Target, an antibiotic biosynthesis monooxygenase from an Acidobacteriota bacterium: MKDEPNIARLWTGQTTHQEAEAYYRHVREKVIPKLKEIEGHKAAYVLCRPIGERIEFLVMTVWDSMTSIRKFAGAEAERAVVAPEAKAVLFSFDEFVRHYEILS

Starting antibody Fv: VH: EVQLQESGPGLVKPGGSLSLSCAASGFSISDYSMSWVRQTPERGLEWVAYILRIFNYKYAPSTVKGRFTVSRDNAKNTLYLQMNSLTSEDTAVYYCAAHSVEKRGAFQYWGQGTLVTVSS VL: DIQMTQSPASLSASVGDRVTITCRASENIKDRLAWYQQKPGKSPKLLVYNADSLEEGVPSRFSGSGSGTDFSLTISSLQPEDFATYYCQHYFSVHLTFGSGTKLEIK

In silico complex, binder last:
């Protein structure tokens, strides 16, 4: 295959402190396992930090191509994929993600 | 059979310090977010601190922030509350309480309560 | 902080009566509301969470309703053991606050 850079897909969302574990559990138990089944998915990182009365999550997924991302996200790849379970516990979240070429 | 049992001294002079502990049995506190709640007849129930399960993030309201510190020892299955710079307004029954992911911030388990009296 | 306005402060009723206790939040808290029962000398006991979900072991005569800012707890047919103080509590923000309580007394 062509030596193209991997793609990072970045999404952020916020929960209240009380909802944070429910969100993380959903990502760990429902989202990450599904990503591993998609050819071209390379890694997932779930980062968090407190912001005042909320907790911000940054979910960075790594893919070998935009083609592989579209297997997960569909034709409108820039639109976030947010399950109803996640929406129920999120205070706010990105409706659109950002994609980056990974240079190093 | 889940139990939470508070302990600690009952009487402290104003300006003093007190450490409360809460021993859990029948469950592991590492599976729960934990809180301290206090109660007086005049003010009712007042949340005074929590510590989240998976992030160990702590939070307390402004009335006690900087004076009260929550901590946990998962190996001893015990929750703690360090109370400093106490005033008579801190006199109350103190409960430890737990909430699971499914209950979010609703307190599923409560201790029996321990009376803390701050009096000169 | 989100204030919880609970009413009435006290209520007299007879065994077999239907009672409703209300709780109003100062801002939209979705369904992040719990109800507790407390008897004299005892710790609070969770009855309802997420506004309308009944805690395991709680009799079906208890029910919660509401969302947003207006919530209620209904006891469909009072029993002798239901005479107690009832508290609402929100968990929509980090500052968890309780209502001032409703004391339910036998008439």
């Amino acid at each position: 295959m062509k030596d193209e850079p991997n793609i990072a897909r970045l999404w952020t969302g916020q929960t209240t402190h009380q909802e944070a574990e429910a969100y993380y559990r959903h990502v760990r138990e429902k989202v990450i396992p599904k990503l591993k089944e998609i050819e071209g998915h390379k890694a997932a990182y779930v980062l968090c930090r407190p912001i005042g009365e909320r907790i911000e999550f940054l979910v960075m997924t790594v893919w070998d191509s935009m083609t592989s991302i579209r297997k997960f996200a569909g034709a409108e790849a820039e639109r976030a994929v947010v399950a109803p379970e996640a929406k129920a516990v999120l205070f706010s979240f990105d409706e659109f993600v950002r994609h980056y070429e990974i240079l190093s | 059979e889940v139990q939470l049992q508070e302990s600690g001294p009952g009487l402290v002079k104003p300006g003093g310090s007190l450490s409360l502990s809460c021993a859990a049995s029948g469950f592991s506190i590492s599976d729960y977010s934990m809180s301290w709640v206090r109660q007086t007849p005049e003010r009712g129930l007042e949340w005074v601190a929590y510590i989240l399960r998976i992030f160990n993030y702590k939070y307390a309201p402004s009335t006690v922030k900087g004076r009260f510190t929550v901590s946990r020892d998962n190996a001893k299955n015990t929750l703690y509350l360090q109370m400093n710079s106490l005033t008579s307004e801190d006199t109350a029954v103190y409960y430890c309480a737990a909430h699971s992911v499914e209950k979010r911030g609703a307190f599923q388990y409560w201790g029996q309560g321990t009376l803390v009296t701050v009096s000169s | 902080d989100i204030q919880m306005t609970q009413s009435p402060a006290s209520l007299s009723a007879s065994v077999g009566d239907r009672v409703t206790i209300t709780c109003r939040a100062s801002e939209n808290i979705k369904d992040r509301l719990a109800w507790y029962q407390q008897k004299p000398g005892k710790s609070p006991k969770l009855l309802v969470y997420n506004a309308d979900s009944l805690e395991e072991g709680v009799p079906s005569r208890f029910s919660g309703s509401g969302s947003g800012t207006d919530f209620s707890l209904t006891i469909s047919s009072l029993q002798p053991e239901d005479f107690a103080t009832y508290y609402c509590q929100h968990y929509f923000s980090v500052h968890l606050t309780f209502g001032s309580g409703t004391k339910l007394e036998i008439k």

The site centres on a helical stretch of the target, where His17 and Gln18 are followed by the acidic Glu19 and Glu21 and the basic Arg25. Beside it lie Cys48, Pro50, Ile55 and Phe57 on strands, and a loop carrying Gly52 and Glu53. The starting antibody reaches this surface with CDR-H2, CDR-H3, CDR-L1 and CDR-L3.

Antibody residues carry the prefix H: (heavy) or L: (light) and are numbered sequentially along each chain; target residues have no prefix. Each mutant is built on, and compared with, the baseline, meaning the best design so far. All structures and binding outcomes here come from computation, not from experiment.

## Mutant 1: H:Tyr50Arg

With H:Tyr50Arg, predicted affinity decreases. The CDR-H2 tyrosine lies against His17 and Gln18 and hydrogen bonds to His17. The arginine mutant has no reliable pose, so its contacts cannot be read, but a flexible, charged side chain is plausibly a poor substitute for a ring that supplies both a flat surface and a hydroxyl. The tyrosine stays.

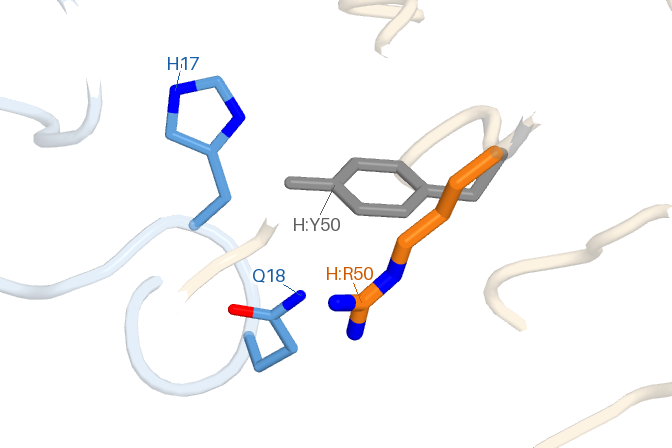
H:Tyr50Arg, laid onto the earlier pose beside His17 and Gln18, with the old side chain gray, the new one orange and target residues blue. In every panel, a dashed line is a polar contact in that particular model; the text goes by what most predictions agree on, which may be fewer bonds.

## Mutant 2: L:Val94Ser

L:Val94Ser makes the modelled interaction stronger. In CDR-L3, valine only rests against His17 and Glu53. Serine keeps those contacts and adds hydrogen bonds to both backbones and to the His17 side chain, although H:Ile54 and H:Phe55 lose some packing. A smaller, less hydrophobic residue seems to fit this polar spot more easily. This mutant becomes the baseline.

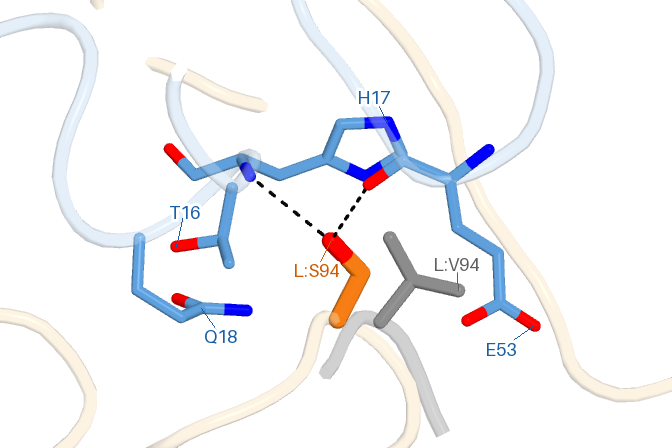
L:Val94Ser with target residues Thr16, His17, Gln18 and Glu53.

## Mutant 3: L:Leu96Tyr

The L:Leu96Tyr mutant scores below the baseline. Tyrosine touches Gln18 as leucine does, and also hydrogen bonds to it. However, H:Tyr57 and L:Ser94 stop packing against His17, while H:Tyr57 and H:Tyr59 pick up Ile55 and Glu53, respectively. The larger ring may shift its neighbours enough to outweigh its new bond. Leucine is retained.

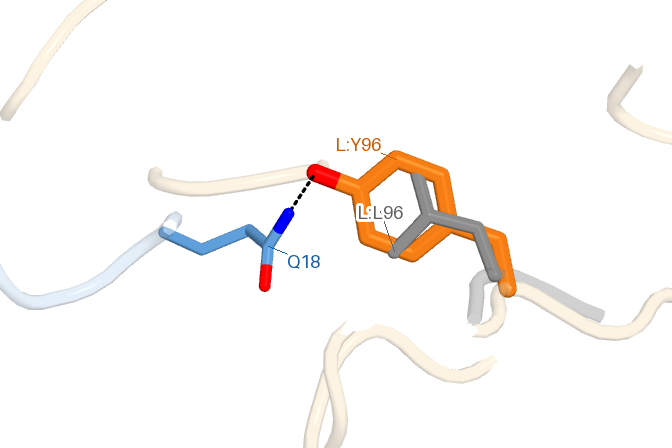
L:Leu96Tyr next to target Gln18.

## Mutant 4: H:Tyr59Phe

H:Tyr59Phe leaves predicted affinity essentially unchanged. Both rings sit against His17 from CDR-H2, and phenylalanine also reaches Glu53. The hydroxyl therefore appears dispensable. With no clear gain, the baseline keeps tyrosine.

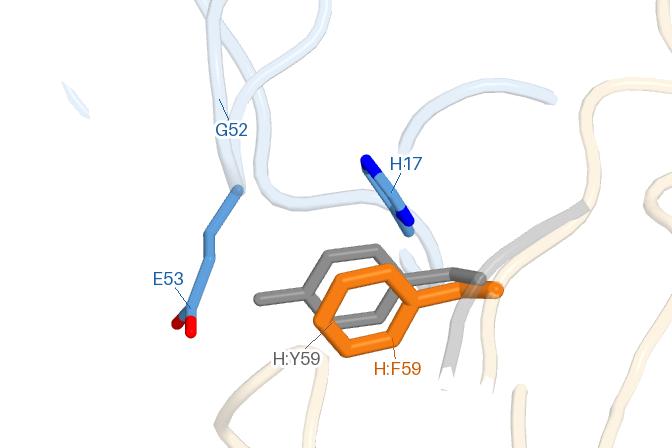
H:Tyr59Phe near His17, Gly52 and Glu53 of the target.

## Mutant 5: H:Tyr59Asp

H:Tyr59Asp is expected to hurt binding badly. The ring that covers His17 is gone, and the complex can no longer be placed with confidence. Aspartate would also bring a negative charge near Glu53. Together with the phenylalanine result, this suggests that the position needs its aromatic surface. The replacement is dropped.

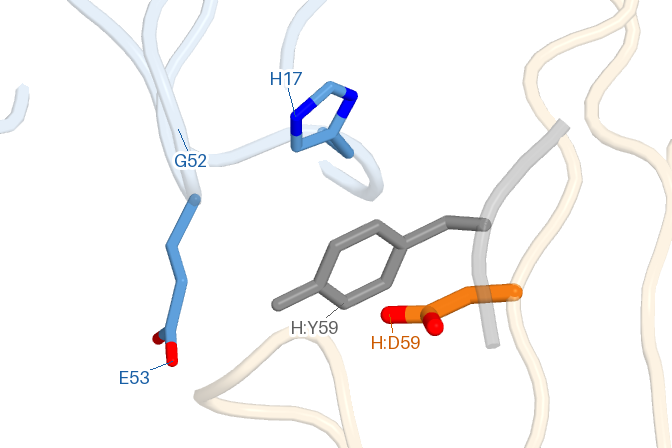
H:Tyr59Asp with target His17, Gly52 and Glu53.

## Mutant 6: H:Tyr57Asp

Predicted affinity decreases sharply with H:Tyr57Asp. In the baseline, this CDR-H2 tyrosine spans His17 and Pro50, and aromatic rings generally stack well on both kinds of residue. The mutant's pose is too uncertain to interpret, but a short carboxylate probably cannot cover that surface and is costly to shield from water. The baseline stands.

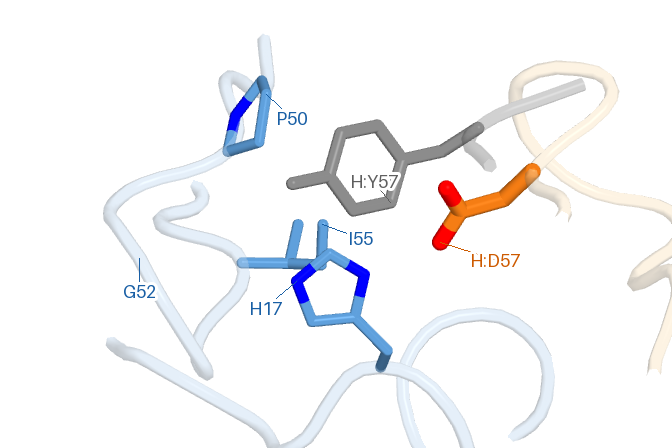
H:Tyr57Asp among target residues His17, Pro50, Gly52 and Ile55.

## Mutant 7: H:Arg53Tyr

The modelled interaction gets weaker with H:Arg53Tyr. This CDR-H2 arginine forms a salt bridge with Glu21, though it also sits near the like charge of Arg25. Tyrosine removes that repulsion, packs against Glu21 and Tyr24, and hydrogen bonds to Glu21 through its backbone. The lost salt bridge seems to be worth more than these gains, and arginine remains.

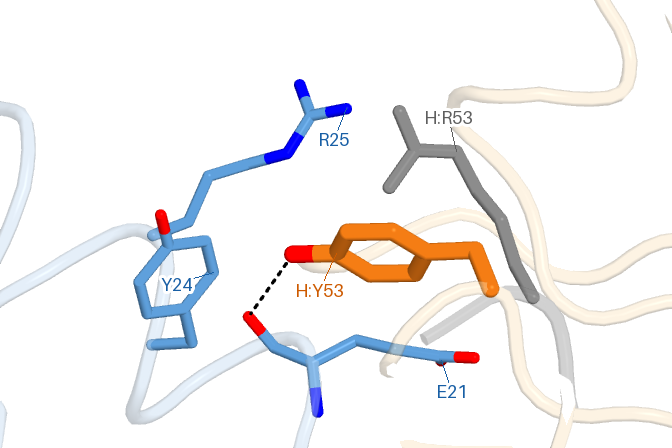
H:Arg53Tyr facing target Glu21, Tyr24 and Arg25.

## Mutant 8: H:Leu52Gly

H:Leu52Gly scores below the baseline. Leucine presses on His17 from CDR-H2, whereas glycine has no lasting contact with the target. Nearby, H:Tyr50 trades its hydrogen bonds to the His17 and Gln18 side chains for one to the His17 backbone. Leucine probably both fills space and steadies this arrangement, and it is kept.

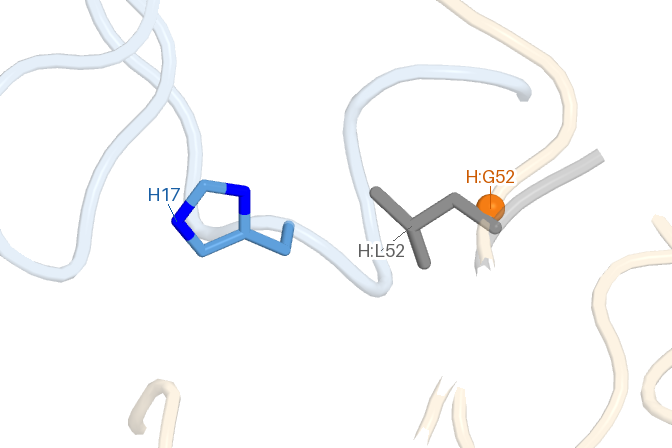
H:Leu52Gly beside target His17.

## Mutant 9: L:Ser93Gln

Predicted affinity increases with L:Ser93Gln. The CDR-L3 serine only grazes Thr16 and Gln18, and glutamine only grazes Gln18, so direct contact does not explain the gain. The differences lie in CDR-H2: H:Tyr57 hydrogen bonds to the Gly52 backbone, H:Tyr59 meets Glu53, H:Ile54 takes over Cys48 from H:Phe55, and H:Arg53 is no longer close to Arg25. The benefit may come from a small change in how the antibody sits. L:Gln93 joins the baseline.

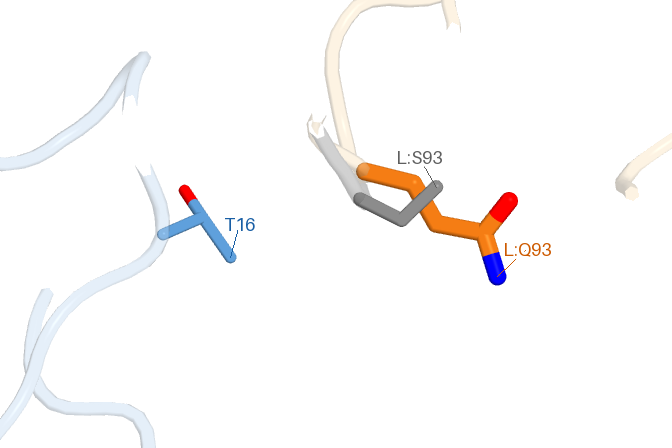
L:Ser93Gln near target Thr16.

## Mutant 10: H:Arg53His + H:Arg104Leu

Together, H:Arg53His + H:Arg104Leu weaken the modelled interaction. The arginines pair with Glu21 and, from CDR-H3, with Glu19. Histidine still hydrogen bonds to Glu21 and leucine still touches Glu19, but both salt bridges vanish. Lost charge pairing is a likely cause, consistent with H:Arg53Tyr, although the cost cannot be divided between the two replacements. Neither is adopted.

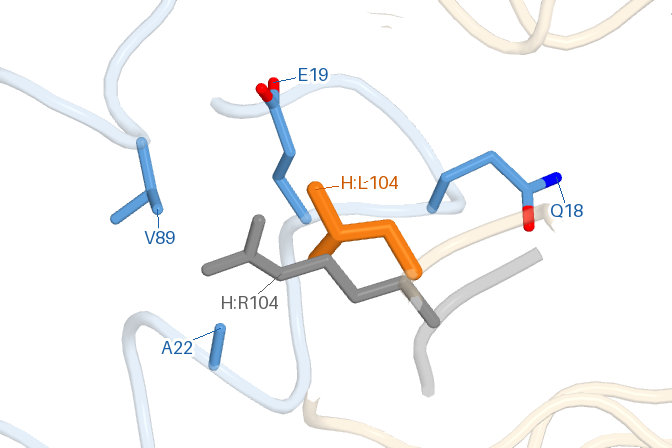
H:Arg104Leu with target Gln18, Glu19, Ala22 and Val89.

## Mutant 11: H:Phe55Asn + H:His99Trp

The H:Phe55Asn + H:His99Trp mutant scores above the baseline. In CDR-H2, phenylalanine lies against Pro50, while asparagine makes no persistent contact. In CDR-H3, histidine and tryptophan alike only brush Gln18. Around them, H:Ile54 moves from Cys48 to Ala20 and Phe57, and H:Tyr57 gains Cys48 while giving up His17 and its bond to Gly52. This repacking on the strands may be the benefit, but neither replacement can be credited alone. Both are carried forward.

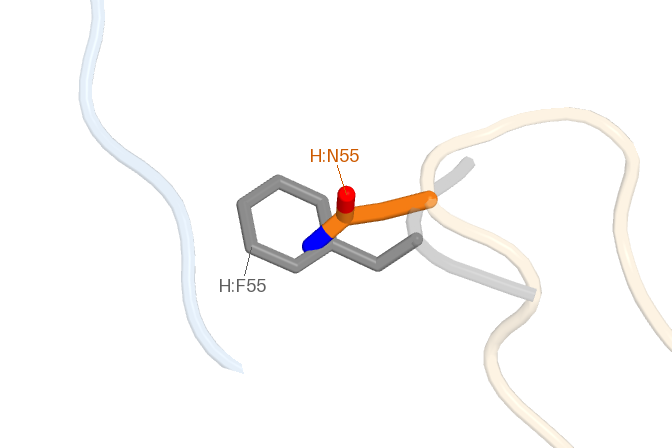
H:Phe55Asn, with the old binder laid onto the new pose and no target residue close enough to draw.

## Mutant 12: H:Leu52Ile + L:Ser94Leu

H:Leu52Ile + L:Ser94Leu causes a large decrease in predicted affinity. Isoleucine keeps the His17 contact and adds Ile55. Leucine at L:94 still touches His17 and Glu53 but loses all of serine's hydrogen bonds to them. The earlier result with valine makes a bulky hydrophobic residue at L:94 the likelier culprit, though isoleucine is not tested alone. The pair is discarded.

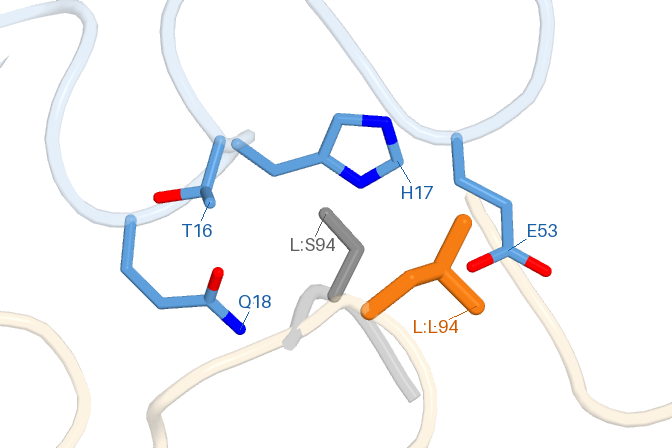
L:Ser94Leu with target residues Thr16, His17, Gln18 and Glu53.

## Mutant 13: L:His95Pro

L:His95Pro is expected to help binding. Neither residue makes steady contact with the target. Next door, however, L:Ser94 releases His17 and the Glu53 backbone and hydrogen bonds to Gln18, while H:Tyr59 gains contact with Gly52. Proline restricts the backbone and is common at this point in CDR-L3, so it may hold the loop in a more favorable shape. This is the new baseline.

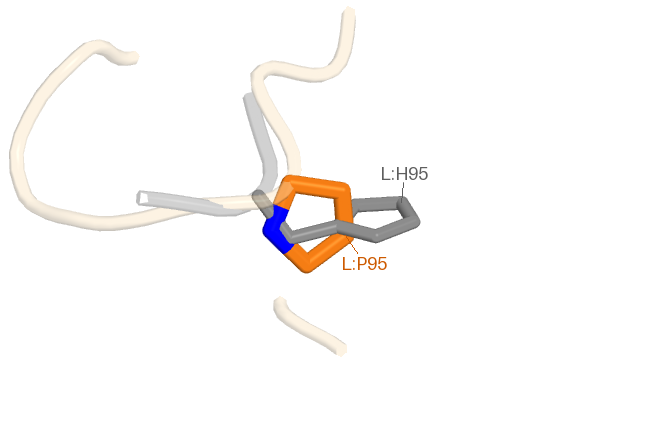
L:His95Pro, with no target residue near enough to be drawn.

## Mutant 14: L:Ser94Gly

With L:Ser94Gly, the modelled interaction is about as strong as before. Glycine replaces serine's hydrogen bond to Gln18 with one from its own backbone. L:Gln93 gains contact with Thr16, while H:Tyr59 loses Gly52 and L:Leu96 loses Gln18. In this proline-containing loop, small size appears to matter more than the hydroxyl. Serine stays in the baseline.

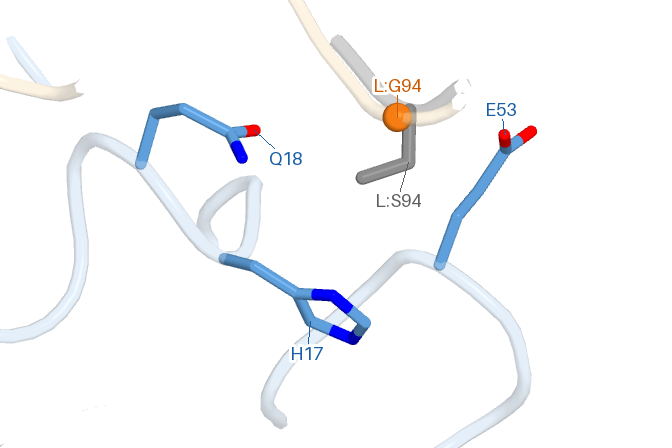
L:Ser94Gly near target His17, Gln18 and Glu53.

## Mutant 15: H:Val101Ile + L:Tyr91Val

Predicted affinity decreases for H:Val101Ile + L:Tyr91Val. In CDR-H3, isoleucine meets Glu21, Ala22 and Arg25 just as valine does, and either residue at L:91 in CDR-L3 makes only glancing contact with Gln18. L:Ser94 loses its hydrogen bond to Gln18, while L:Gln93 gains one to Arg54. The tyrosine may support the loop, but these contacts do not settle which replacement is responsible. Neither is kept.

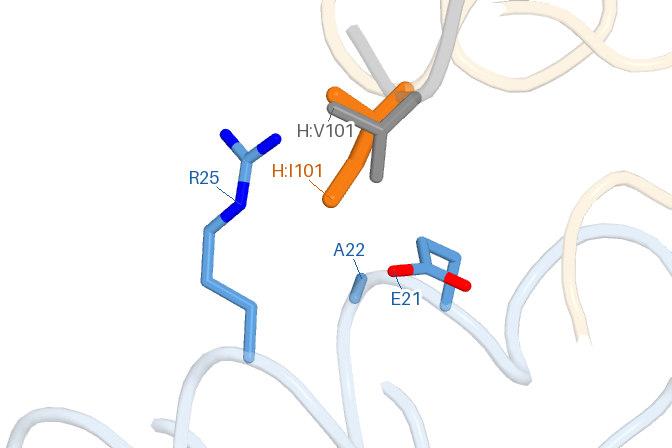
H:Val101Ile against target Glu21, Ala22 and Arg25.

## The resulting design

The best design overall is mutant 13, which carries H:Phe55Asn + H:His99Trp + L:Ser93Gln + L:Val94Ser + L:His95Pro. It scores far above the starting antibody, and its interface is predicted with confidence.

Final sequence: VH: EVQLQESGPGLVKPGGSLSLSCAASGFSISDYSMSWVRQTPERGLEWVAYILRINNYKYAPSTVKGRFTVSRDNAKNTLYLQMNSLTSEDTAVYYCAAWSVEKRGAFQYWGQGTLVTVSS VL: DIQMTQSPASLSASVGDRVTITCRASENIKDRLAWYQQKPGKSPKLLVYNADSLEEGVPSRFSGSGSGTDFSLTISSLQPEDFATYYCQHYFQSPLTFGSGTKLEIK

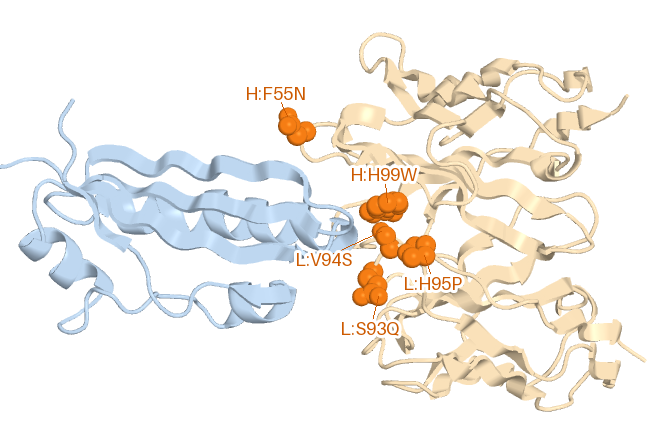
The whole final complex, with the target pale blue, the binder pale orange and side chains that differ from the start as orange spheres.

## What this target wants

The predictions favor aromatic and hydrophobic cover around His17: tyrosine at H:50, which also hydrogen bonds to His17 and Gln18, leucine at H:52, and tyrosine or phenylalanine at H:59. H:Tyr57 extends that cover over Cys48, Pro50 and Ile55. H:Ile54 rests on Ala20 and Phe57, and H:Val101 on the helix at Glu21, Ala22 and Arg25.

The target's glutamates appear to want positive partners, with H:Arg53 at Glu21 and both H:Arg104 and L:Arg32 at Glu19. Near Gln18, the models prefer serine or glycine at L:94, proline at L:95, and leucine over tyrosine at L:96. Residues with little direct contact also deserve attention, as L:Gln93, L:Pro95 and the H:Asn55 + H:Trp99 pair all raise predicted affinity.

The changes to avoid, on these predictions, are charged residues in place of the tyrosines at H:50, H:57 and H:59, removal of the H:52 side chain, loss of the salt bridges, and hydrophobic bulk at L:94.